Side-chain substitutions in a minibinder against a Cryobacterium amino acid deaminase

This site on an amino acid deaminase from an unclassified Cryobacterium poses a mixed chemical problem. Proline- and tyrosine-bearing loops offer nonpolar surface, while neighboring charged side chains need either water or a partner. A 67-residue minibinder must accommodate both with two helices. All structures and binding outcomes here are computational predictions, not assay results.

Target sequence: METERLAGRLHDLVAASALIGRGAPVKATLAEWAPYLLPQIVADRATGEFERWAHSTVLDENTETPVVSRELFETLHSEAGLPSSWPVGNAGLLHVYGYLLSNVPTPYGYKRDRWIDGRMAAVLGMNPTYFLPWATEPGTLLKRVTDAVFPILTEHHPRPITVARFDDVVDQESGRFFRTAIVNDRNNEQSALIYGVGHGAALKVVTVFPVSEPTTVWLEALRSEPPRPRYNVSSGAE

Starting binder: SKRKERMRKRLEKQIKEIKEEIKELKEELKELDPNDPKYKLYVEFIEEEIEFLEKIIRKFEKMIKKL

The predicted pose of the binder on its target:
């Protein structure tokens, strides 16, 4: 029996993540084990899809350790044609593509599960495979995530799945603010948080993730507690 | 605090899940074909994964003690 040949694309993605985490050459490893990833990043570069995303850090807020290696971080930004300053980079590149390749468990599990386990798709009313990076759905993974999430932050009249949306002003003079949207899949009581950063009329996505607690519980928590580091960035994120 | 108690529960849950992952890797070791020309390479790879995961468990246990 060949134990290296695990079935399915998920197993190949996990193998790529482990190899890269041990210092394997990033591009060659992706070309062999996850050949669909870099072409999507190049396509998103060509269409400017990363521009709707702000900045984020790869440091997990709880462990204060990177969940994406420096070599992976730098390779991804180079392929995307984006500037970066380790450990801070483009939030869409990191949360959508970088997290798929993280092999570091966190107190919340593996970062890849955000897209792979079907919870984000369920919350947003999509079929369970909608956010798989090998899905046959139209467009790149980043475009599908961004098109699903960005209107929730920017629409004038929130849709019914948006159970709350509110702003926290950071600096009145500059017009800088943070926006939080809370969405709920009413059928399964699945919820997600979507964070954005605004400057005047412009708004960009920072992160989106599913939450496991009932909507009412964490609505109260968010209103009564300091903002989480929802954008995982220093004050330099604009 | 409620935030510390939620983090303790998350860390304990993750430690349990990582221990299950290690158990699965150990079962995979038992299923390897010793006559495979790459047997030693597969064993080394799986043992390195187990060692890495054990280090993560120790880190999470240390974080629990600091709560």
């Amino acid at each position: 029996m060949e134990t290296e040949r695990l079935a399915g694309r998920l197993h190949d993605l996990v193998a790529a993540s482990a190899l890269i985490g041990r210092g394997a050459p990033v591009k060659a490893t992706l070309a062999e084990w996850a050949p669909y990833l870099l072409p999507q990043i190049v396509a998103d570069r060509a269409t400017g899809e990363f521009e709707r995303w702000a900045h984020s850090t790869v440091l997990d807020e709880n462990t204060e350790t990177p969940v994406v290696s420096r070599e992976l971080f730098e390779t991804l930004h180079s392929e995307a044609g984006l500037p970066s300053s380790w450990p801070v980079g483009n939030a869409g590149l990191l949360h959508v593509y970088g997290y798929l390749l993280s092999n570091v468990p966190t107190p919340y599990g593996y970062k890849r599960d955000r897209w792979i386990d079907g919870r984000m798709a369920a919350v947003l009313g999509m079929n369970p495979t909608y956010f798989l990076p090998w899905a046959t759905e139209p467009g790149t993974l980043l475009k599908r995530v961004t098109d699903a999430v960005f209107p929730i932050l920017t629409e004038h009249h929130p849709r019914p799945i948006t159970v709350a949306r509110f702003d926290d002003v950071v600096d009145q003079e500059s017009g800088r603010f943070f926006r939080t949207a809370i969405v709920n899949d009413r059928n399964n009581e699945q919820s997600a948080l979507i964070y954005g950063v605004g400057h005047g009329a412009a708004l960009k996505v920072v992160t989106v993730f599913p939450v496991s607690e009932p909507t009412t519980v964490w609505l109260e928590a968010l209103r009564s507690e300091p903002p989480r580091p929802r954008y995982n960035v220093s004050s330099g994120a604009e | 605090s409620k935030r510390k108690e939620r983090m303790r529960k998350r860390l304990e849950k993750q430690i349990k899940e990582i221990k299950e992952e290690i158990k699965e890797l150990k079962e995979e070791l038992k299923e390897l074909d010793p006559n495979d020309p790459k047997y030693k390479l597969y064993v080394e790879f799986i043992e390195e994964e187990i060692e890495f995961l054990e280090k993560i468990i120790r880190k999470f246990e240390k974080m629990i003690k600091k709560l």

Substitutions are always in the binder. Each variant is made from, and compared with, the parent sequence, meaning the best design so far.

(1) With Glu49→Leu + Lys59→Thr applied, predicted binding is greatly reduced. In the parent, Glu49 forms a salt bridge with target Arg22 and Lys59 rests against target Thr63, both on the binder's second helix. The variant removes a charge and shortens a reach, but with no reliable bound structure, neither change can be singled out.

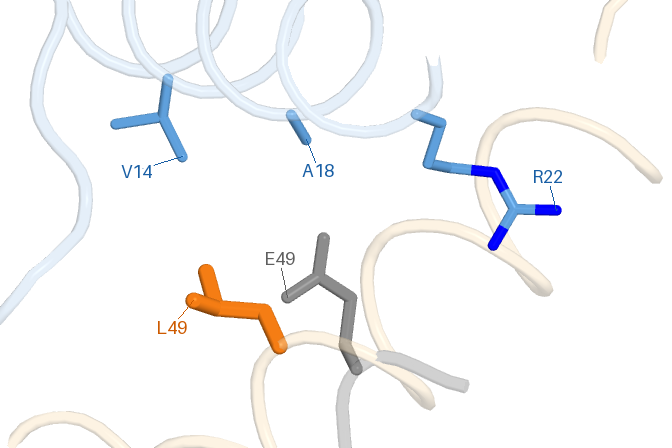
Glu49→Leu near target Val14, Ala18 and Arg22, with the old side chain gray, the new one orange and target residues blue, as in all close-ups. The close-ups each come from a single predicted structure, whose polar contacts are dashed; some don't hold up in repeat predictions, and the text doesn't count them.

(2) In this model, Arg3→Gly + Leu11→Gln leaves the binder much worse at binding, with no dependable placement. On the first helix, Arg3 pairs with target Glu225 and Leu11 covers target Pro107. Glycine may weaken the helix as well as remove the charge, and glutamine is a polar partner for a nonpolar ring.

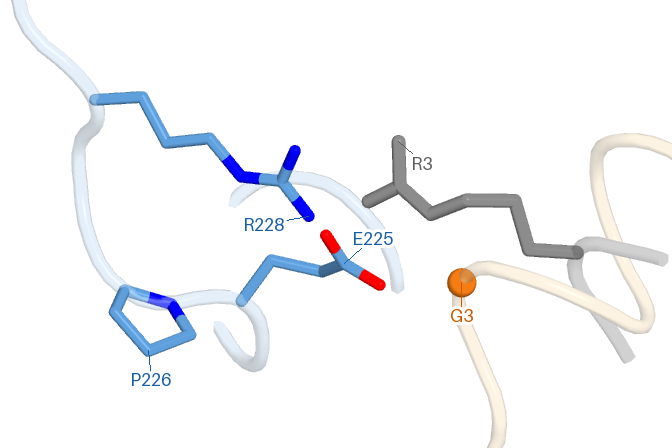
Arg3→Gly near target Glu225, Pro226 and Arg228.

(3) The Arg10→Leu + Phe45→Ile variant is predicted to bind about as strongly as the parent sequence, which is retained. Leu10 keeps contact with target Tyr108 but lacks arginine's hydrogen bond. Position 45 shifts from target Ala18 and Arg22 to Leu19. Binder Met63 leaves target Asn62, while new salt bridges to target Glu213, Glu32 and Arg22 may offset the losses.

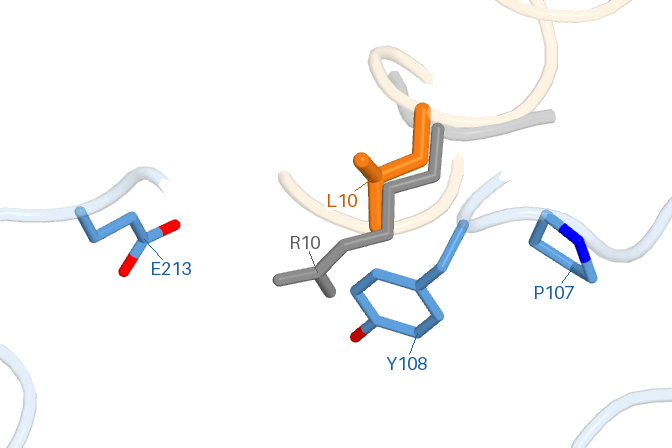
Arg10→Leu near target Pro107, Tyr108 and Glu213.

(4) The change Arg10→Gln + Phe60→Leu makes the computed hold far looser, and the complex is uncertain. The parent's Phe60 lies against target Thr106 and Pro107. Since variant 3 tolerates losing the Arg10 hydrogen bond, suspicion falls on removal of the aromatic ring, although glutamine may also contribute.

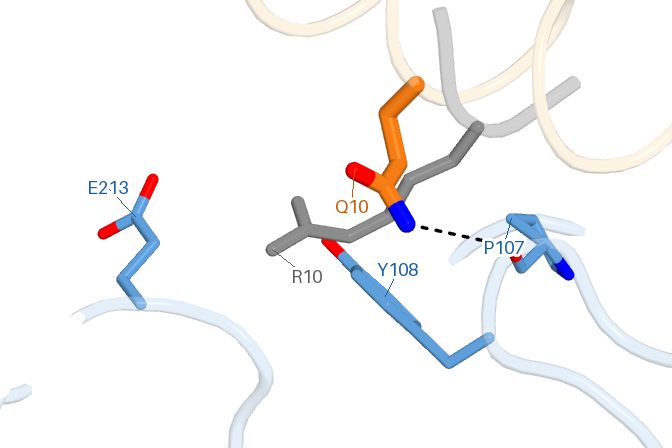
Arg10→Gln near target Pro107, Tyr108 and Glu213.

(5) Glu48→Tyr + Phe60→Thr is predicted to be strongly affinity-reducing. Tyrosine cannot reproduce the Glu48 salt bridge to target Arg22, and threonine offers the target's Thr106 and Pro107 much less surface than phenylalanine. Either loss could explain why no convincing complex emerges.

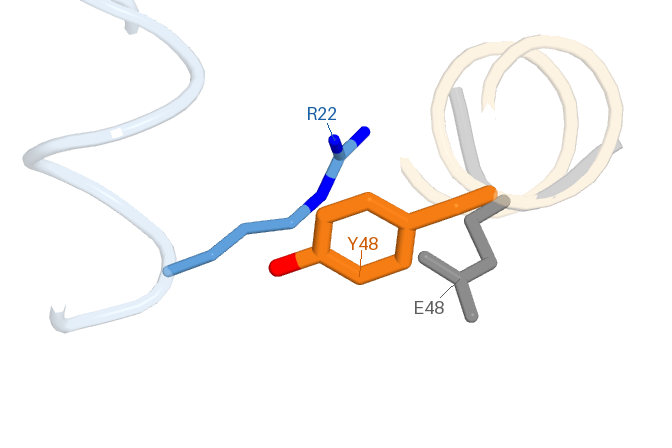
Glu48→Tyr near target Arg22, with the variant overlaid on the parent's pose.

(6) The binder is altered by Ile18→Arg + Glu48→Asp, and its modelled grip tightens. Ile18, on the first helix, touches target Pro105; arginine's longer chain reaches target Tyr110 as well. Asp48 preserves the salt bridge to target Arg22, and binder Glu28 gains one to target Arg5. The broader coverage plausibly helps, though neither substitution is isolated. Both are carried forward.

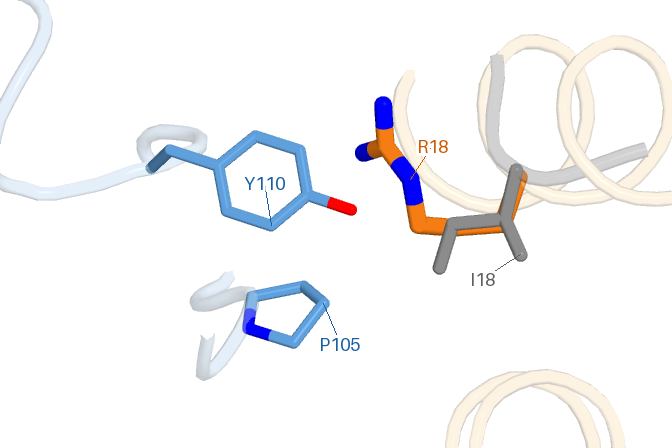
Ile18→Arg near target Pro105 and Tyr110.

(7) With Glu24→Thr + Ile56→Leu applied, expected binding falls sharply and no trustworthy arrangement is found. Glu24 has no persistent target contact, whereas Ile56, on the second helix, sits against target Pro105. Moving the side-chain branch may spoil that fit, though threonine could also destabilize the first helix.

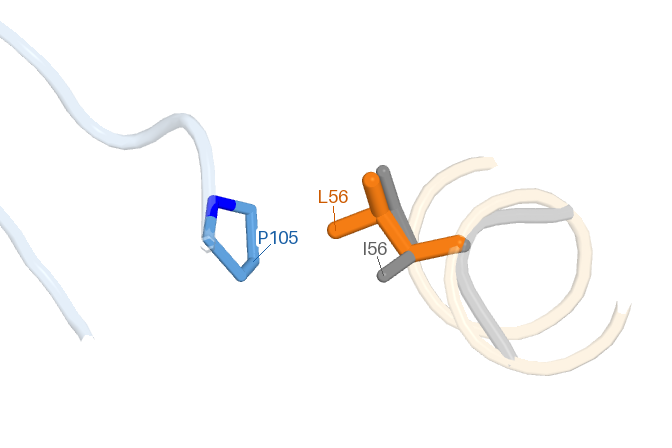
Ile56→Leu near target Pro105, with the variant overlaid on the parent's pose.

(8) In this model, Leu11→Tyr + Ile56→Leu makes binding much worse, and the binder's position is unresolved. Tyrosine may be too bulky for the place Leu11 occupies against target Pro107. Leu56 recurs from variant 7, which strengthens, without proving, the case for isoleucine beside target Pro105.

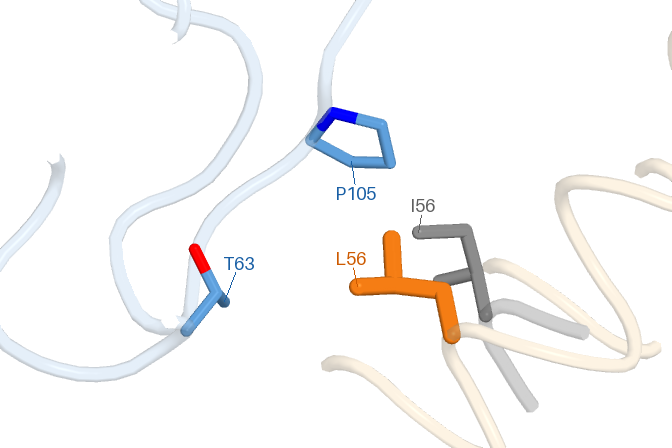
Ile56→Leu near target Thr63 and Pro105.

(9) The Leu11→Gln + Gln14→Ile variant is predicted to bind far less strongly than the parent sequence. Both original residues touch target Pro107, and exchanging their polar and nonpolar characters yields no reliable complex. The exact placement of nonpolar surface seems to matter.

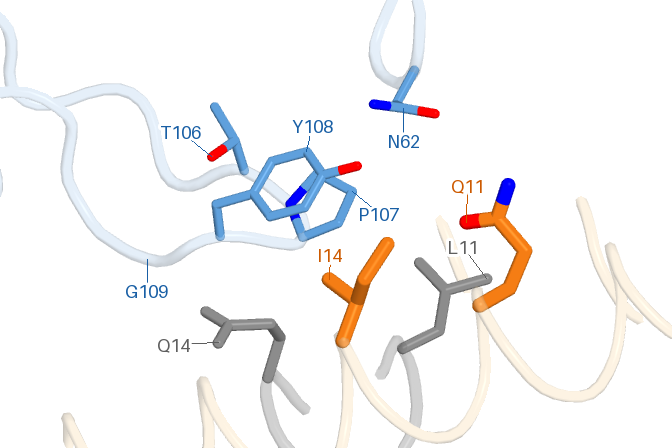
Gln14→Ile and Leu11→Gln near target Asn62 and Thr106 through Gly109.

(10) The change Glu21→Phe + Lys59→Ser loosens the computed hold greatly, leaving the docking uncertain. Glu21 lies against target Tyr110 and hydrogen-bonds to it, which phenylalanine cannot do. In this parent, Lys59 hydrogen-bonds to target Thr65 and the backbone of Thr63, a span probably beyond serine.

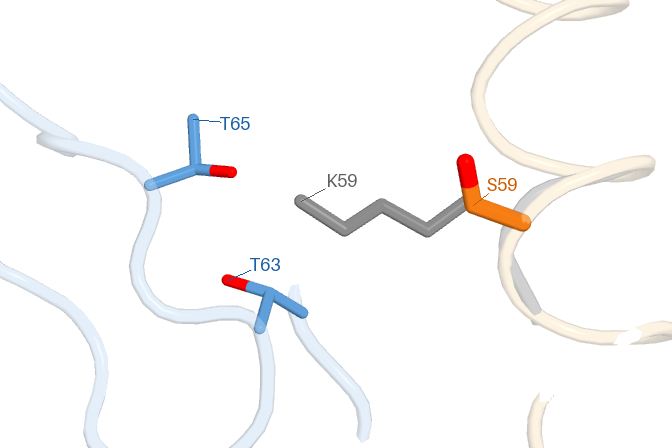
Lys59→Ser near target Thr63 and Thr65, with the variant overlaid on the parent's pose.

(11) Arg18→His + Asp48→Gln is modelled as strongly affinity-reducing, with no credible bound structure. Histidine may not span target Pro105 and Tyr110 as arginine does. Glutamine, like tyrosine in variant 5, removes the negative charge facing target Arg22.

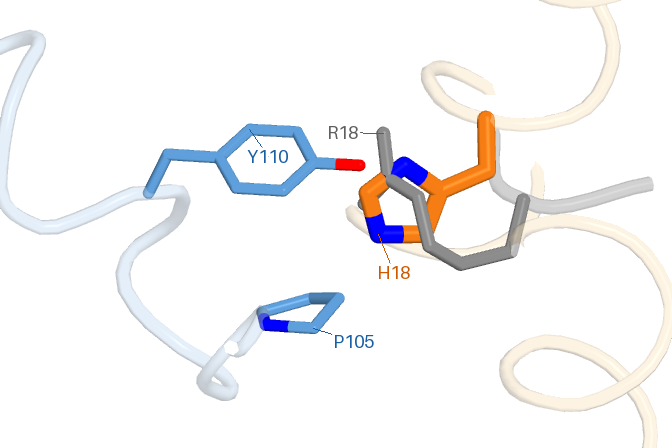
Arg18→His near target Pro105 and Tyr110.

(12) The binder is altered by Gln14→Leu + Phe60→Glu, and its predicted grip loosens severely. The parent's Gln14 touches target Pro107, and Phe60 covers target Pro105 through Pro107. Placing a carboxylate against this largely nonpolar stretch is probably costly, but the variant gives no firm structure in which to check.

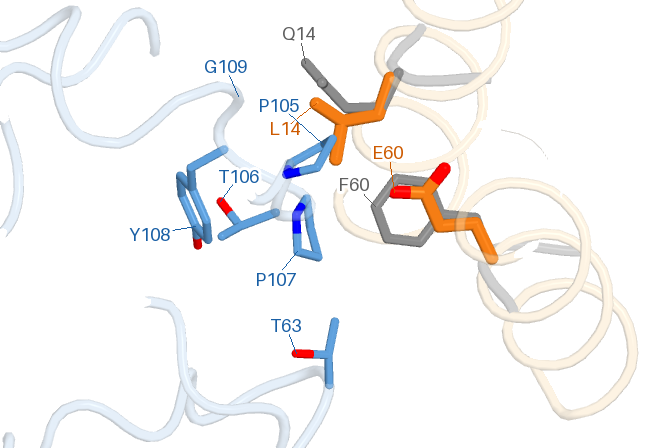
Phe60→Glu and Gln14→Leu near target Thr63 and Pro105 through Gly109, with the variant overlaid on the parent's pose.

(13) With Glu21→Leu + Phe45→Trp applied, predicted binding is greatly reduced and no dependable complex forms. Leucine forfeits the hydrogen bond to target Tyr110, while tryptophan may crowd target Ala18 and Arg22, where phenylalanine fits.

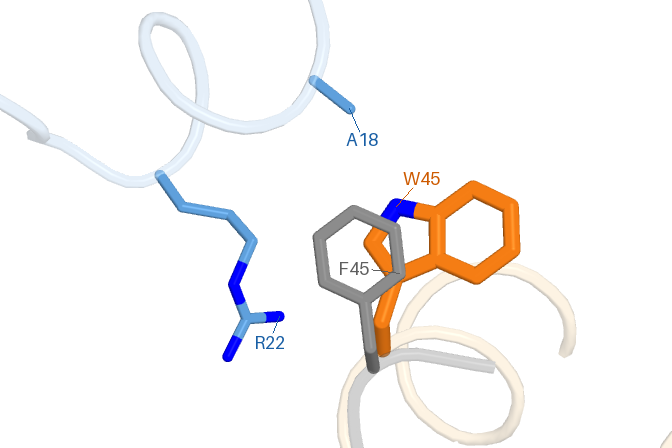
Phe45→Trp near target Ala18 and Arg22, with the variant overlaid on the parent's pose.

(14) In this model, Met7→Phe + Phe45→Leu leaves the binder better at binding. On the first helix, Phe7 keeps methionine's contact with target Pro107 and adds Asn62. Leu45 trades target Ala18 for Ala15 and Leu19 while still touching Arg22. Binder Glu44 gains a salt bridge to target Arg22, and Glu28 loses its bridge to target Arg5. Better nonpolar fit at either position may be responsible, and both substitutions enter the parent sequence.

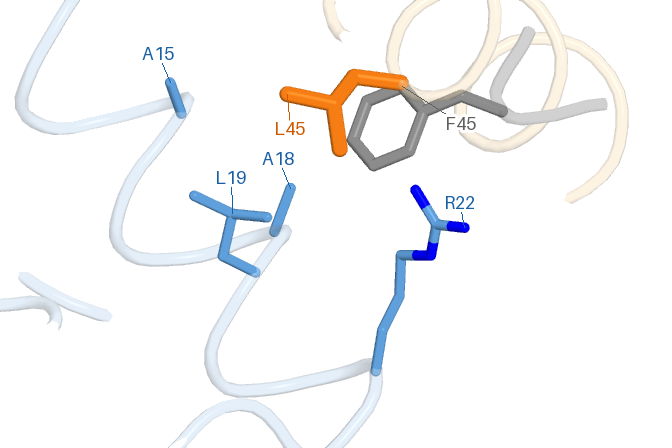
Phe45→Leu near target Ala15, Ala18, Leu19 and Arg22.

(15) The Tyr42→Gln + Phe60→Tyr variant is predicted to bind less strongly than the parent sequence. Gln42 abandons tyrosine's contacts with target His11 and Trp33. Tyr60 stays against target Thr106 and Pro107 and adds a hydrogen bond to the Pro105 backbone. The lost aromatic packing at position 42 is the likelier cause, although burying the new hydroxyl may also cost something.

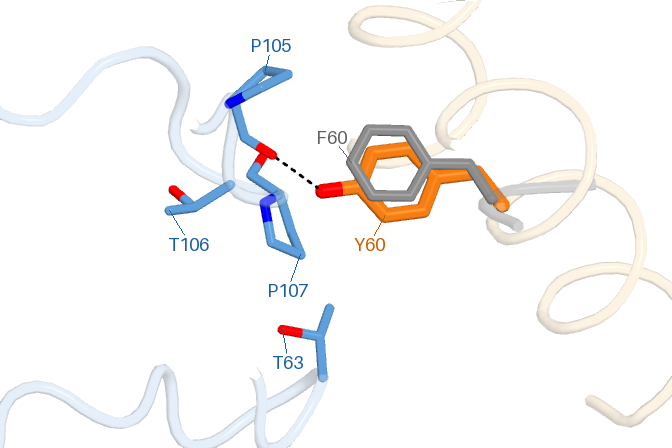
Phe60→Tyr near target Thr63, Pro105, Thr106 and Pro107.

(16) The change Glu17→Leu + Glu49→Ala tightens the computed hold, and both substitutions are kept. Position 17 has no lasting target contact before or after. Glu49, no longer paired with target Arg22 in this parent, only grazes target Val14 and Tyr110, and alanine makes no stable contact. The contacts do not explain the gain; removing a poorly paired charge is one possibility.

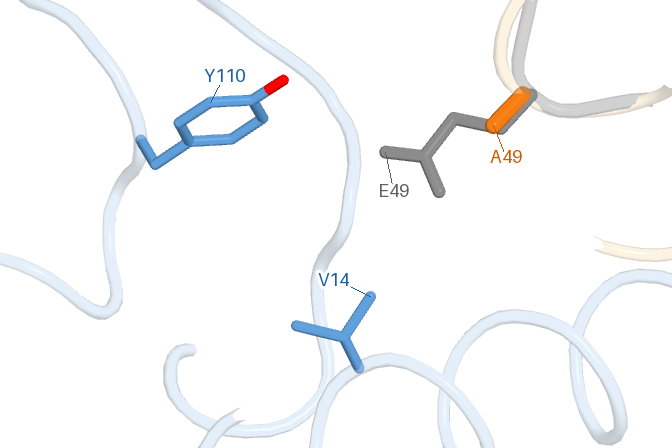
Glu49→Ala near target Val14 and Tyr110.

(17) Lys2→Arg + Gln14→Tyr is predicted to be strongly affinity-reducing. Position 2 stays clear of the target. Whereas Gln14 touches only target Pro107, tyrosine also reaches Pro105, Thr106 and Gly109 and hydrogen-bonds to the Thr106 backbone. Binder Arg3 gains packing against target Glu225, but Arg18 loses target Tyr110. The larger ring may disturb the surrounding fit despite its added contacts.

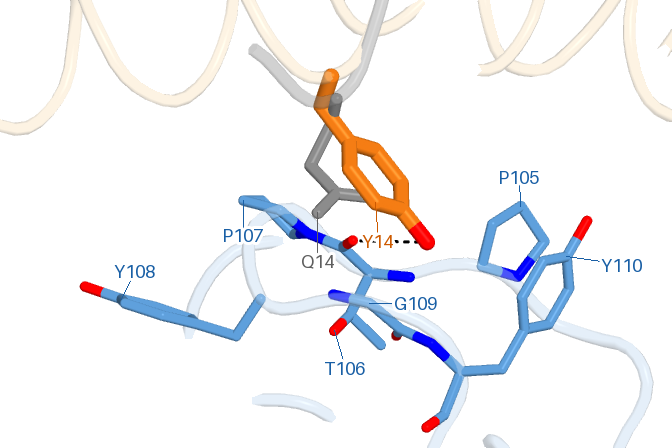
Gln14→Tyr near target Pro105 through Tyr110.

The best design overall is variant 16, carrying Met7→Phe + Glu17→Leu + Ile18→Arg + Phe45→Leu + Glu48→Asp + Glu49→Ala. It is predicted to bind far better than the starting binder, through a confidently modelled interface.

Final binder: SKRKERFRKRLEKQIKLRKEEIKELKEELKELDPNDPKYKLYVELIEDAIEFLEKIIRKFEKMIKKL

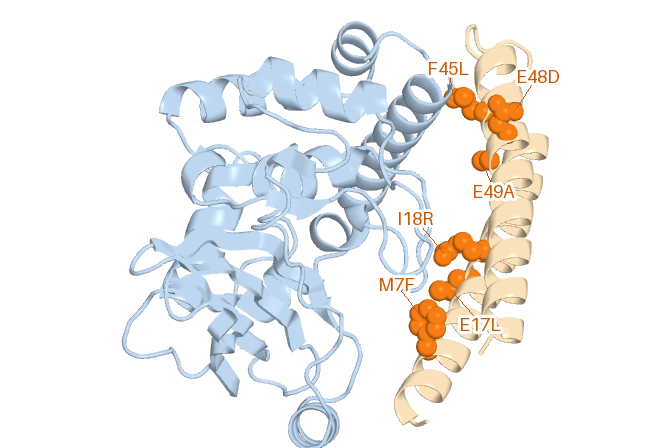
The final complex, with the target pale blue, the binder pale orange and side chains that differ from the start as orange spheres.

The predictions favor close coverage of the target's Pro105–Tyr110 loop, though paired substitutions leave individual preferences tentative. Binder Phe7, Leu11, Phe52, Ile56 and Phe60 supply nonpolar surface, alongside Gln14 and the long chains of Arg10 and Arg18. Hydrogen bonds flank this patch, from binder Glu21 to target Tyr110 and from binder Lys59 to target Thr63 and Thr65.

On the target's helices, the predictions favor a medium aliphatic side chain at binder position 45 against target Ala15 and Leu19, and an aromatic one at 42 against target His11 and Trp33. Binder acids at 44 and 48 meet target Arg22, binder Arg3 and Arg6 meet target Glu225, and binder position 49 can be small and neutral. The changes to avoid are those seen in variants with weaker predicted binding: replacing Leu11, Gln14, Ile56 or Phe60, neutralizing position 48, shortening Lys59, making position 21 nonpolar, or enlarging position 45 to tryptophan.